Substitutions in an antibody Fv designed against a Bacteroidales HEAT repeat-containing protein

The target is a HEAT repeat-containing protein from Bacteroidales, whose residues appear without a prefix: MAITSERLRQTFSEGGSQEIYKEVKAAGDFLGFARRYVFDVDYRVARSALWGLTKAMNEELSELQVILNELIDQAMQTENSSVRRLTLNIIERLKMDEDNLRTDFLDFCFEHMVSIEEFPGTQTLCMKLAYRMCTFYPELMDELKRTLEAMEIDYYKPAVKCLRKRILSGQYR

The starting Fv has heavy (H:) and light (L:) chains, each numbered sequentially: VH: QVQLVQSGAEVKKPGASVKVSCKAFGYTLAYFDMHWVRQAPGQGLEWVGWINHNTGSTNYAQKFQGRVTMTRDTSISTAYMELSRLRSDDTAVYYCARASFLYKALSIWGQGTMVTVSS VL: DIQMTQSPSSVSASVGDRVTIACRASESVSNRLNWYQQRPGKAPQLLIYAASILHSGVPSRFSGSGSGTDFTLTINSLQPEDFATYYCQQSYSAPFTFGGGTKLEIK

Computed backbone of the complex, before any changes:
Amino acid sequence: MAITSERLRQTFSEGGSQEIYKEVKAAGDFLGFARRYVFDVDYRVARSALWGLTKAMNEELSELQVILNELIDQAMQTENSSVRRLTLNIIERLKMDEDNLRTDFLDFCFEHMVSIEEFPGTQTLCMKLAYRMCTFYPELMDELKRTLEAMEIDYYKPAVKCLRKRILSGQYR
Amino acid sequence: QVQLVQSGAEVKKPGASVKVSCKAFGYTLAYFDMHWVRQAPGQGLEWVGWINHNTGSTNYAQKFQGRVTMTRDTSISTAYMELSRLRSDDTAVYYCARASFLYKALSIWGQGTMVTVSS
Amino acid sequence: DIQMTQSPSSVSASVGDRVTIACRASESVSNRLNWYQQRPGKAPQLLIYAASILHSGVPSRFSGSGSGTDFTLTINSLQPEDFATYYCQQSYSAPFTFGGGTKLEIK
């Protein structure tokens, strides 16, 4: 019943992640859970905590808004691909504010959306986040479009190419 | 419209320093790296260095290391290049240029600042 | 440092001619190669980025090709305004070095 670092470390399944989410929901404290476990130095604890949080409704995740900067720092700094993708997933479901635009995160998203060493899920999340950040300033949107135009599309999976095409054609969001 | 406007021409003696300013209009300086490029009379383009828009970190061509300092003041949308211990072979037009993110393409150039070093 | 070698250093041509300018890097720069045009007394202007992508507003008579170490700029059907000096630049690794330039003169 009680969520601990040891239980999170040993959670390897979709079913286990659903149970974690249900217990966090029952306790009613998504922010407290995130602060305790999402940033653990043991990637298995962080991954399982994030995985449980991905099951939450957007209204439940809105509590995490106050740790957006810490989530951004983790996404940029982590060496674990699952922690990175899951952290970016949570960030994408939060609000991003023009007044607090993180230029280091903008650079990160540009770099990782085009990197052929990066997984397609992470590439699409970075492209979505770059697009959102670029909507604040026309000159940033122009830069995004120039970057997308220069991608050698044969290196990318269909989901990445589809999102790129929608952005370039003006049909994305 | 986006443009870069540089400070006026300078005449300096050997051993002096010069500080060239580059003011950005029509975009936010904080989002784009600034490069500096020089061109001696009748010669080609020579990359001097750049300043990272996020960190203020700099990277300089080796021949300028220890003599050049690049800074910026985002509150007034202005970048600076200071070159010290001037020599006659530092006589050149100095350009600021805005770089694109990944391809570092210099898409917007200042008009250039002539720096003349003569005894 | 990556050295950039342009050839030829100058070329004489007539309006309507086709001109090709070569740029060679001392080591691979992938597609991180940019081309600039500089008219006398003016600041350089970006023509091509990422080896082959035309910058906004650049006429279609300009084209770029290549990857790795060998790159070319081609100008089809030269116009009077094309007589200028052309520079390549690698943007793969700092210092972001330029080629020595190619001066295109009217014959």

All structures and changes in binding described here come from prediction, not from experiment.

(1) L:N31T is computed to be unfavorable, and the starting design remains the parent sequence. In CDR-L1, L:N31 only grazes A150. The variant cannot be placed reliably on the target, so contacts do not explain the result.

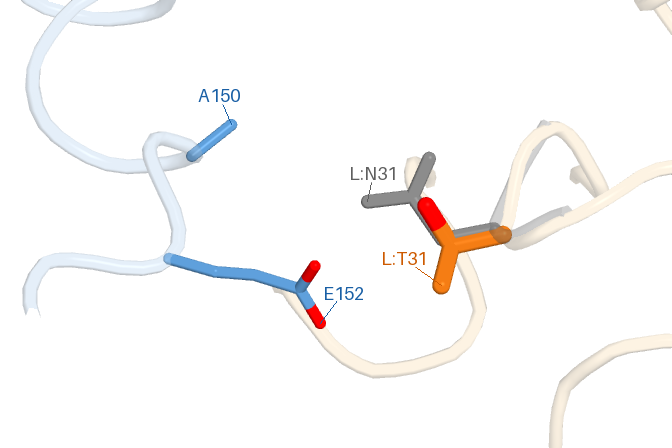
L:N31T near A150 and E152, overlaid on the parent pose, with the old side chain gray, the new one orange and target residues blue. Only one of the repeated predictions is pictured each time, with dashes for its possible hydrogen bonds; the text follows the consensus of the predictions, so the two can differ.

(2) With H:Y31L, predicted affinity rises sharply. The CDR-H1 tyrosine lies against target residues L101, T103, Y137 and L140; leucine keeps Y137 and L140, gives up the other two and adds E139. A smaller aliphatic side chain may fit the surface around L140 more comfortably. The substitution enters the parent sequence.

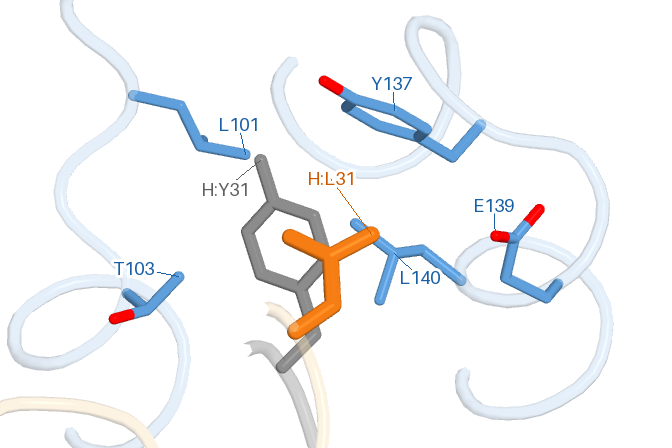
H:Y31L with target residues L101, T103, Y137, E139 and L140.

(3) H:F101H is strongly disfavored by the calculation and is dropped. In CDR-H3, phenylalanine occupies a hydrophobic patch formed by L106, F110 and L140. Histidine gains a side-chain hydrogen bond to E143 but leaves L140, and losses elsewhere include the H:H53 hydrogen bond to D107. The smaller, polar ring probably covers this patch poorly.

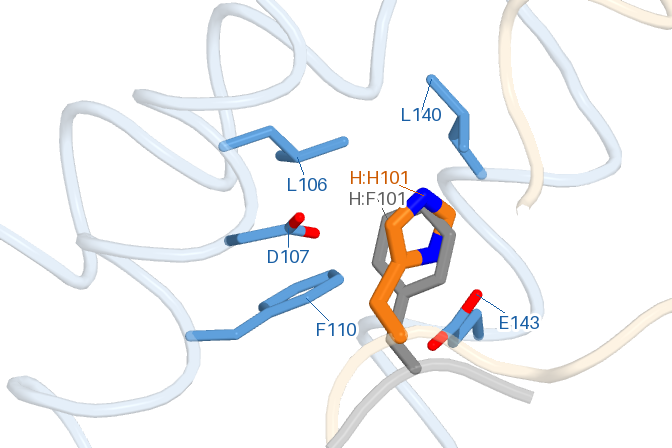
H:F101H with L106, D107, F110, L140 and E143.

(4) L:H55E makes the modelled interaction stronger and is carried forward. The CDR-L2 histidine has no persistent target contact, whereas glutamate forms a salt bridge with R146, which also comes to touch H:S100. The new charge pair is the likely source of the gain.

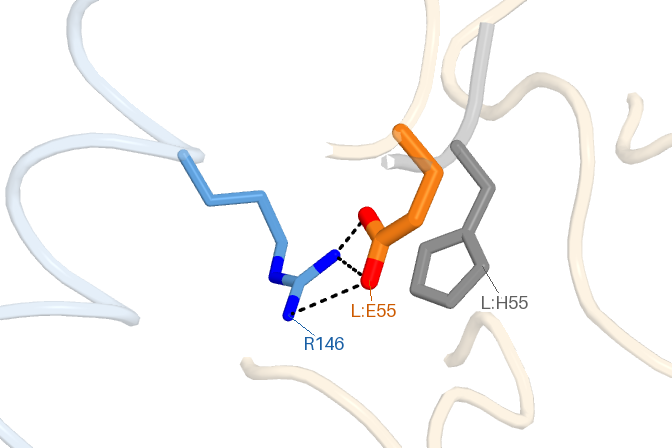
L:H55E beside target R146.

(5) Predicted affinity falls with H:F32K/H:Y103I, and neither substitution is kept. In CDR-H1, H:F32 rests against E139 and E143, while lysine instead forms a salt bridge with D107. In CDR-H3, isoleucine retains A150 but loses T147. The pose shifts, and H:L31 separates from Y137 and L140. The cost cannot be assigned to either substitution alone.

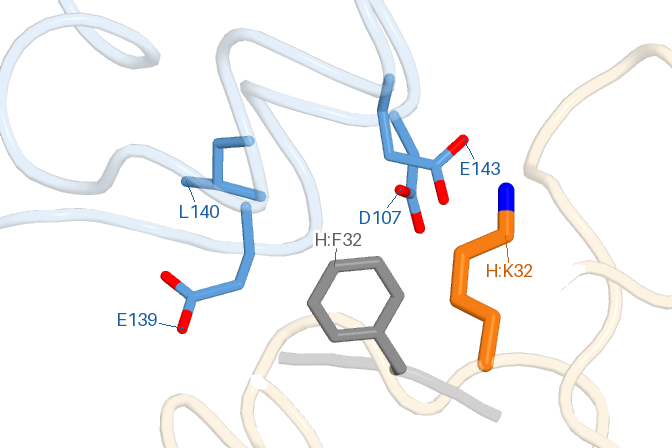
H:F32K with D107, E139, L140 and E143.

(6) The calculation disfavors H:T28S/H:N54H, leaving the parent sequence unchanged. Serine in CDR-H1 loses the backbone hydrogen bond to E139. In CDR-H2, H:N54 hydrogen-bonds to T103, D107 and the D104 backbone, and histidine preserves only the bond to T103. Either loss of polar contacts could be responsible.

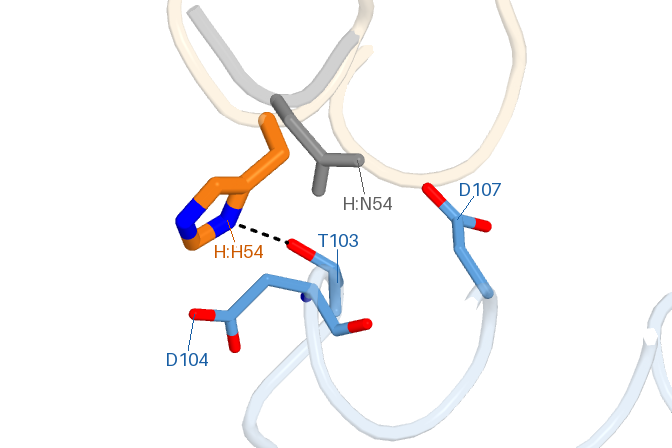
H:N54H near T103, D104 and D107.

(7) For H:F32V/L:Y49W, the modelled interaction gets much weaker, and the pair is discarded. Valine no longer reaches E139 or E143, and the neighboring H:L31 loses L140. At the light-chain framework position, tryptophan touches R146 and A150 but lacks the tyrosine's hydrogen bond to the R146 backbone. Both changes may contribute.

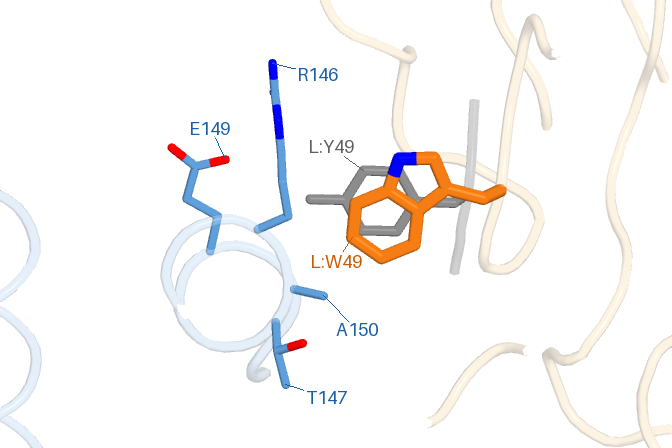
L:Y49W with R146, T147, E149 and A150.

(8) H:F101R/L:E55Y is computed to be unfavorable and is not retained. Arginine still lies along L106, F110 and L140, adding a salt bridge to D107 and a hydrogen bond to the T103 backbone. Tyrosine touches R146 but cannot pair with its charge. Losing that salt bridge, or placing a charge at the hydrophobic patch, may outweigh the new bonds.

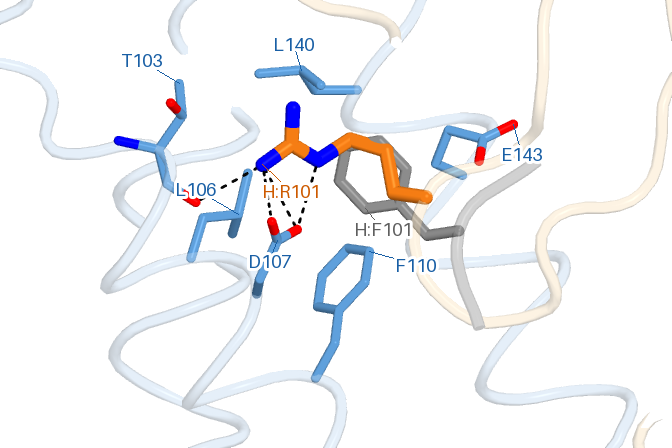
H:F101R with T103, L106, D107, F110, L140 and E143.

(9) L:Y49E lowers predicted affinity, so tyrosine stays. Glutamate forms a salt bridge with R146 at the expense of the ring contact and the hydrogen bond to that residue's backbone; H:S100 also loses R146. With L:E55 already present, a second carboxylate may offer less than the tyrosine does.

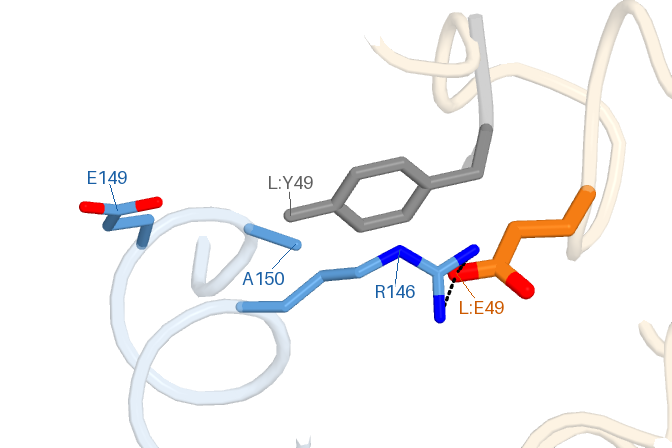
L:Y49E near R146, E149 and A150.

(10) With H:L102R, predicted affinity falls steeply, and the parent sequence stands. This CDR-H3 leucine sits against F110, E111 and V114. Arginine keeps only V114 and reaches T147, which H:Y103 ceases to touch. A charged side chain appears to be a poor replacement for nonpolar contact around F110.

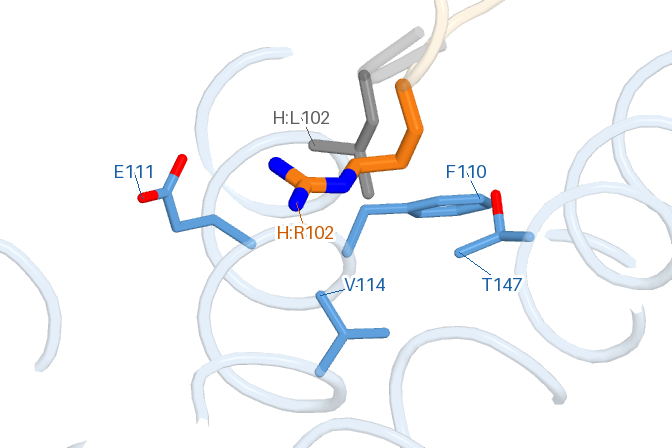
H:L102R with F110, E111, V114 and T147.

(11) H:F101W/L:I53T is favored by the calculation, and this variant becomes the parent sequence. Tryptophan preserves the contacts with L106, F110, L140 and E143, including its backbone hydrogen bond to E143, and extends to T103 and D107. In CDR-L2, threonine keeps A150 but releases E149, while L:Y49 gains A150. Broader coverage by the indole is a plausible explanation, although neither substitution is tested alone.

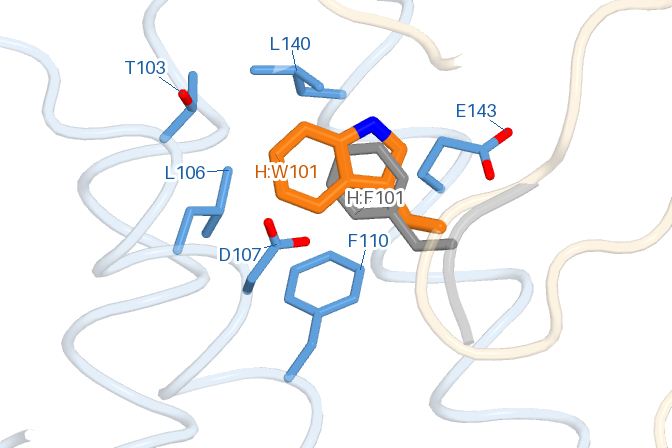
H:F101W with T103, L106, D107, F110, L140 and E143.

(12) H:Y27R weakens the modelled interaction and is set aside. The CDR-H1 tyrosine contacts E139, whereas arginine lies against Y137 and forms no salt bridge. The hydrogen bonds from H:T28 to E139 and the H:R98 salt bridge with E143 disappear, suggesting that tyrosine helps position nearby residues.

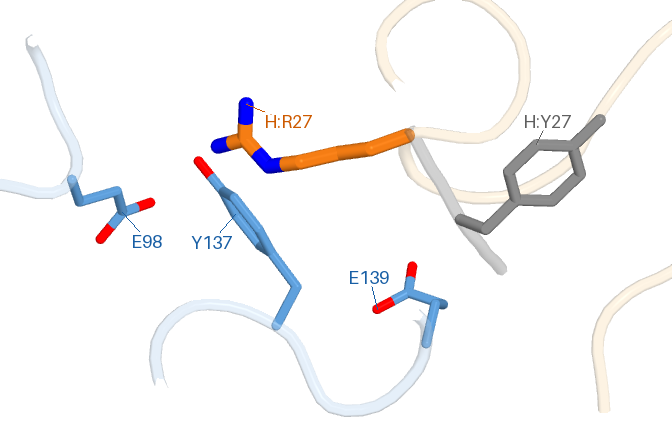
H:Y27R near E98, Y137 and E139, with the parent binder overlaid on the new pose.

(13) H:N54Y/L:Y49W is computed to be unfavorable, and neither change is adopted. H:Y54 gains a hydrogen bond to target R102 but forfeits those to T103, D104 and D107. L:W49 again lacks the bond to the R146 backbone. Elsewhere, H:R98 loses E143, and H:Y103 loses T147 and A150. The individual effects are unresolved.

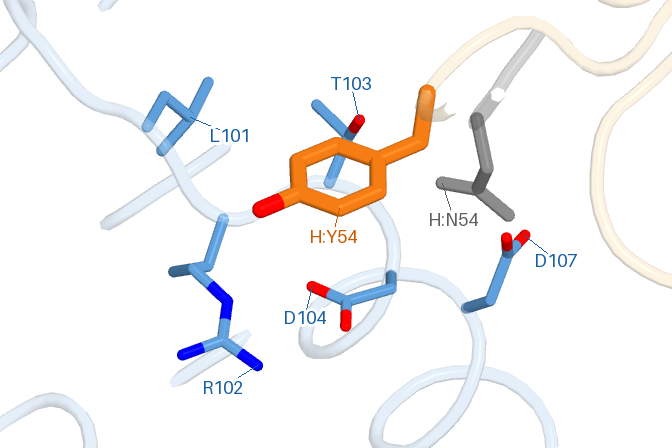
H:N54Y with target residues L101, R102, T103, D104 and D107.

(14) Predicted affinity is essentially unchanged by H:L102Y, and leucine is retained. Tyrosine maintains the contacts with F110, E111 and V114 and adds T147. Taken with the arginine variant, this suggests that covering the F110 surface matters more than reaching T147.

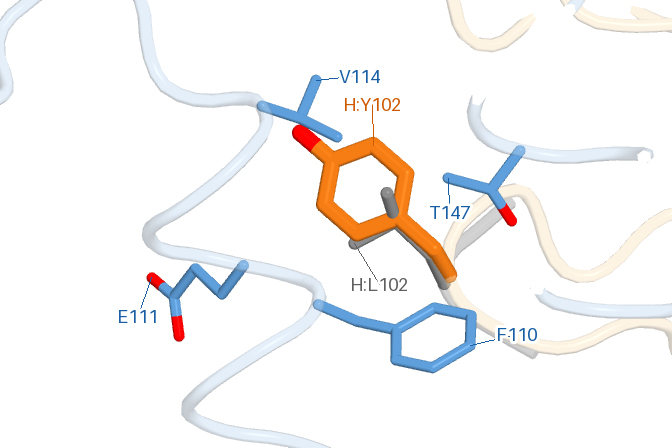
H:L102Y with F110, E111, V114 and T147.

(15) H:D33S is computed to be about neutral and is not carried forward. Neither side chain at this CDR-H1 position makes a lasting target contact. H:S100 regains R146 without evident benefit.

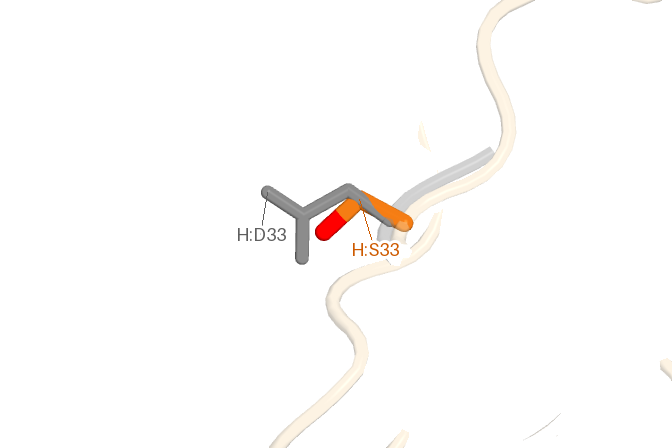
H:D33S, with no target residue close enough to be drawn.

The best design overall carries H:Y31L/H:F101W/L:I53T/L:H55E and has a much higher predicted affinity than the start: VH: QVQLVQSGAEVKKPGASVKVSCKAFGYTLALFDMHWVRQAPGQGLEWVGWINHNTGSTNYAQKFQGRVTMTRDTSISTAYMELSRLRSDDTAVYYCARASWLYKALSIWGQGTMVTVSS VL: DIQMTQSPSSVSASVGDRVTIACRASESVSNRLNWYQQRPGKAPQLLIYAASTLESGVPSRFSGSGSGTDFTLTINSLQPEDFATYYCQQSYSAPFTFGGGTKLEIK

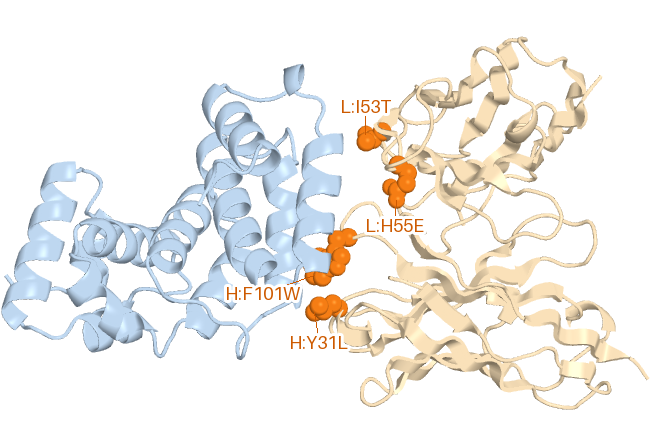
The final complex, with the target pale blue, the binder pale orange and side chains that differ from the start as orange spheres.

The predictions favor a binder that covers the target's hydrophobic helical surface with large, uncharged side chains: tryptophan or phenylalanine at H:101 over L106, F110 and L140, and leucine or tyrosine at H:102 over F110 and V114. Beside Y137 and L140, leucine suits H:31 better than tyrosine. R146 is best served by glutamate at L:55 together with tyrosine at L:49, and E139 by retaining H:Y27. Paired variants give less direct support for the hydrogen-bonding H:N54 and the aromatic H:F32 and H:Y103. The calculations argue against histidine at H:101, arginine at H:102 or H:27, and salt bridges gained by sacrificing an existing ring contact or hydrogen bond.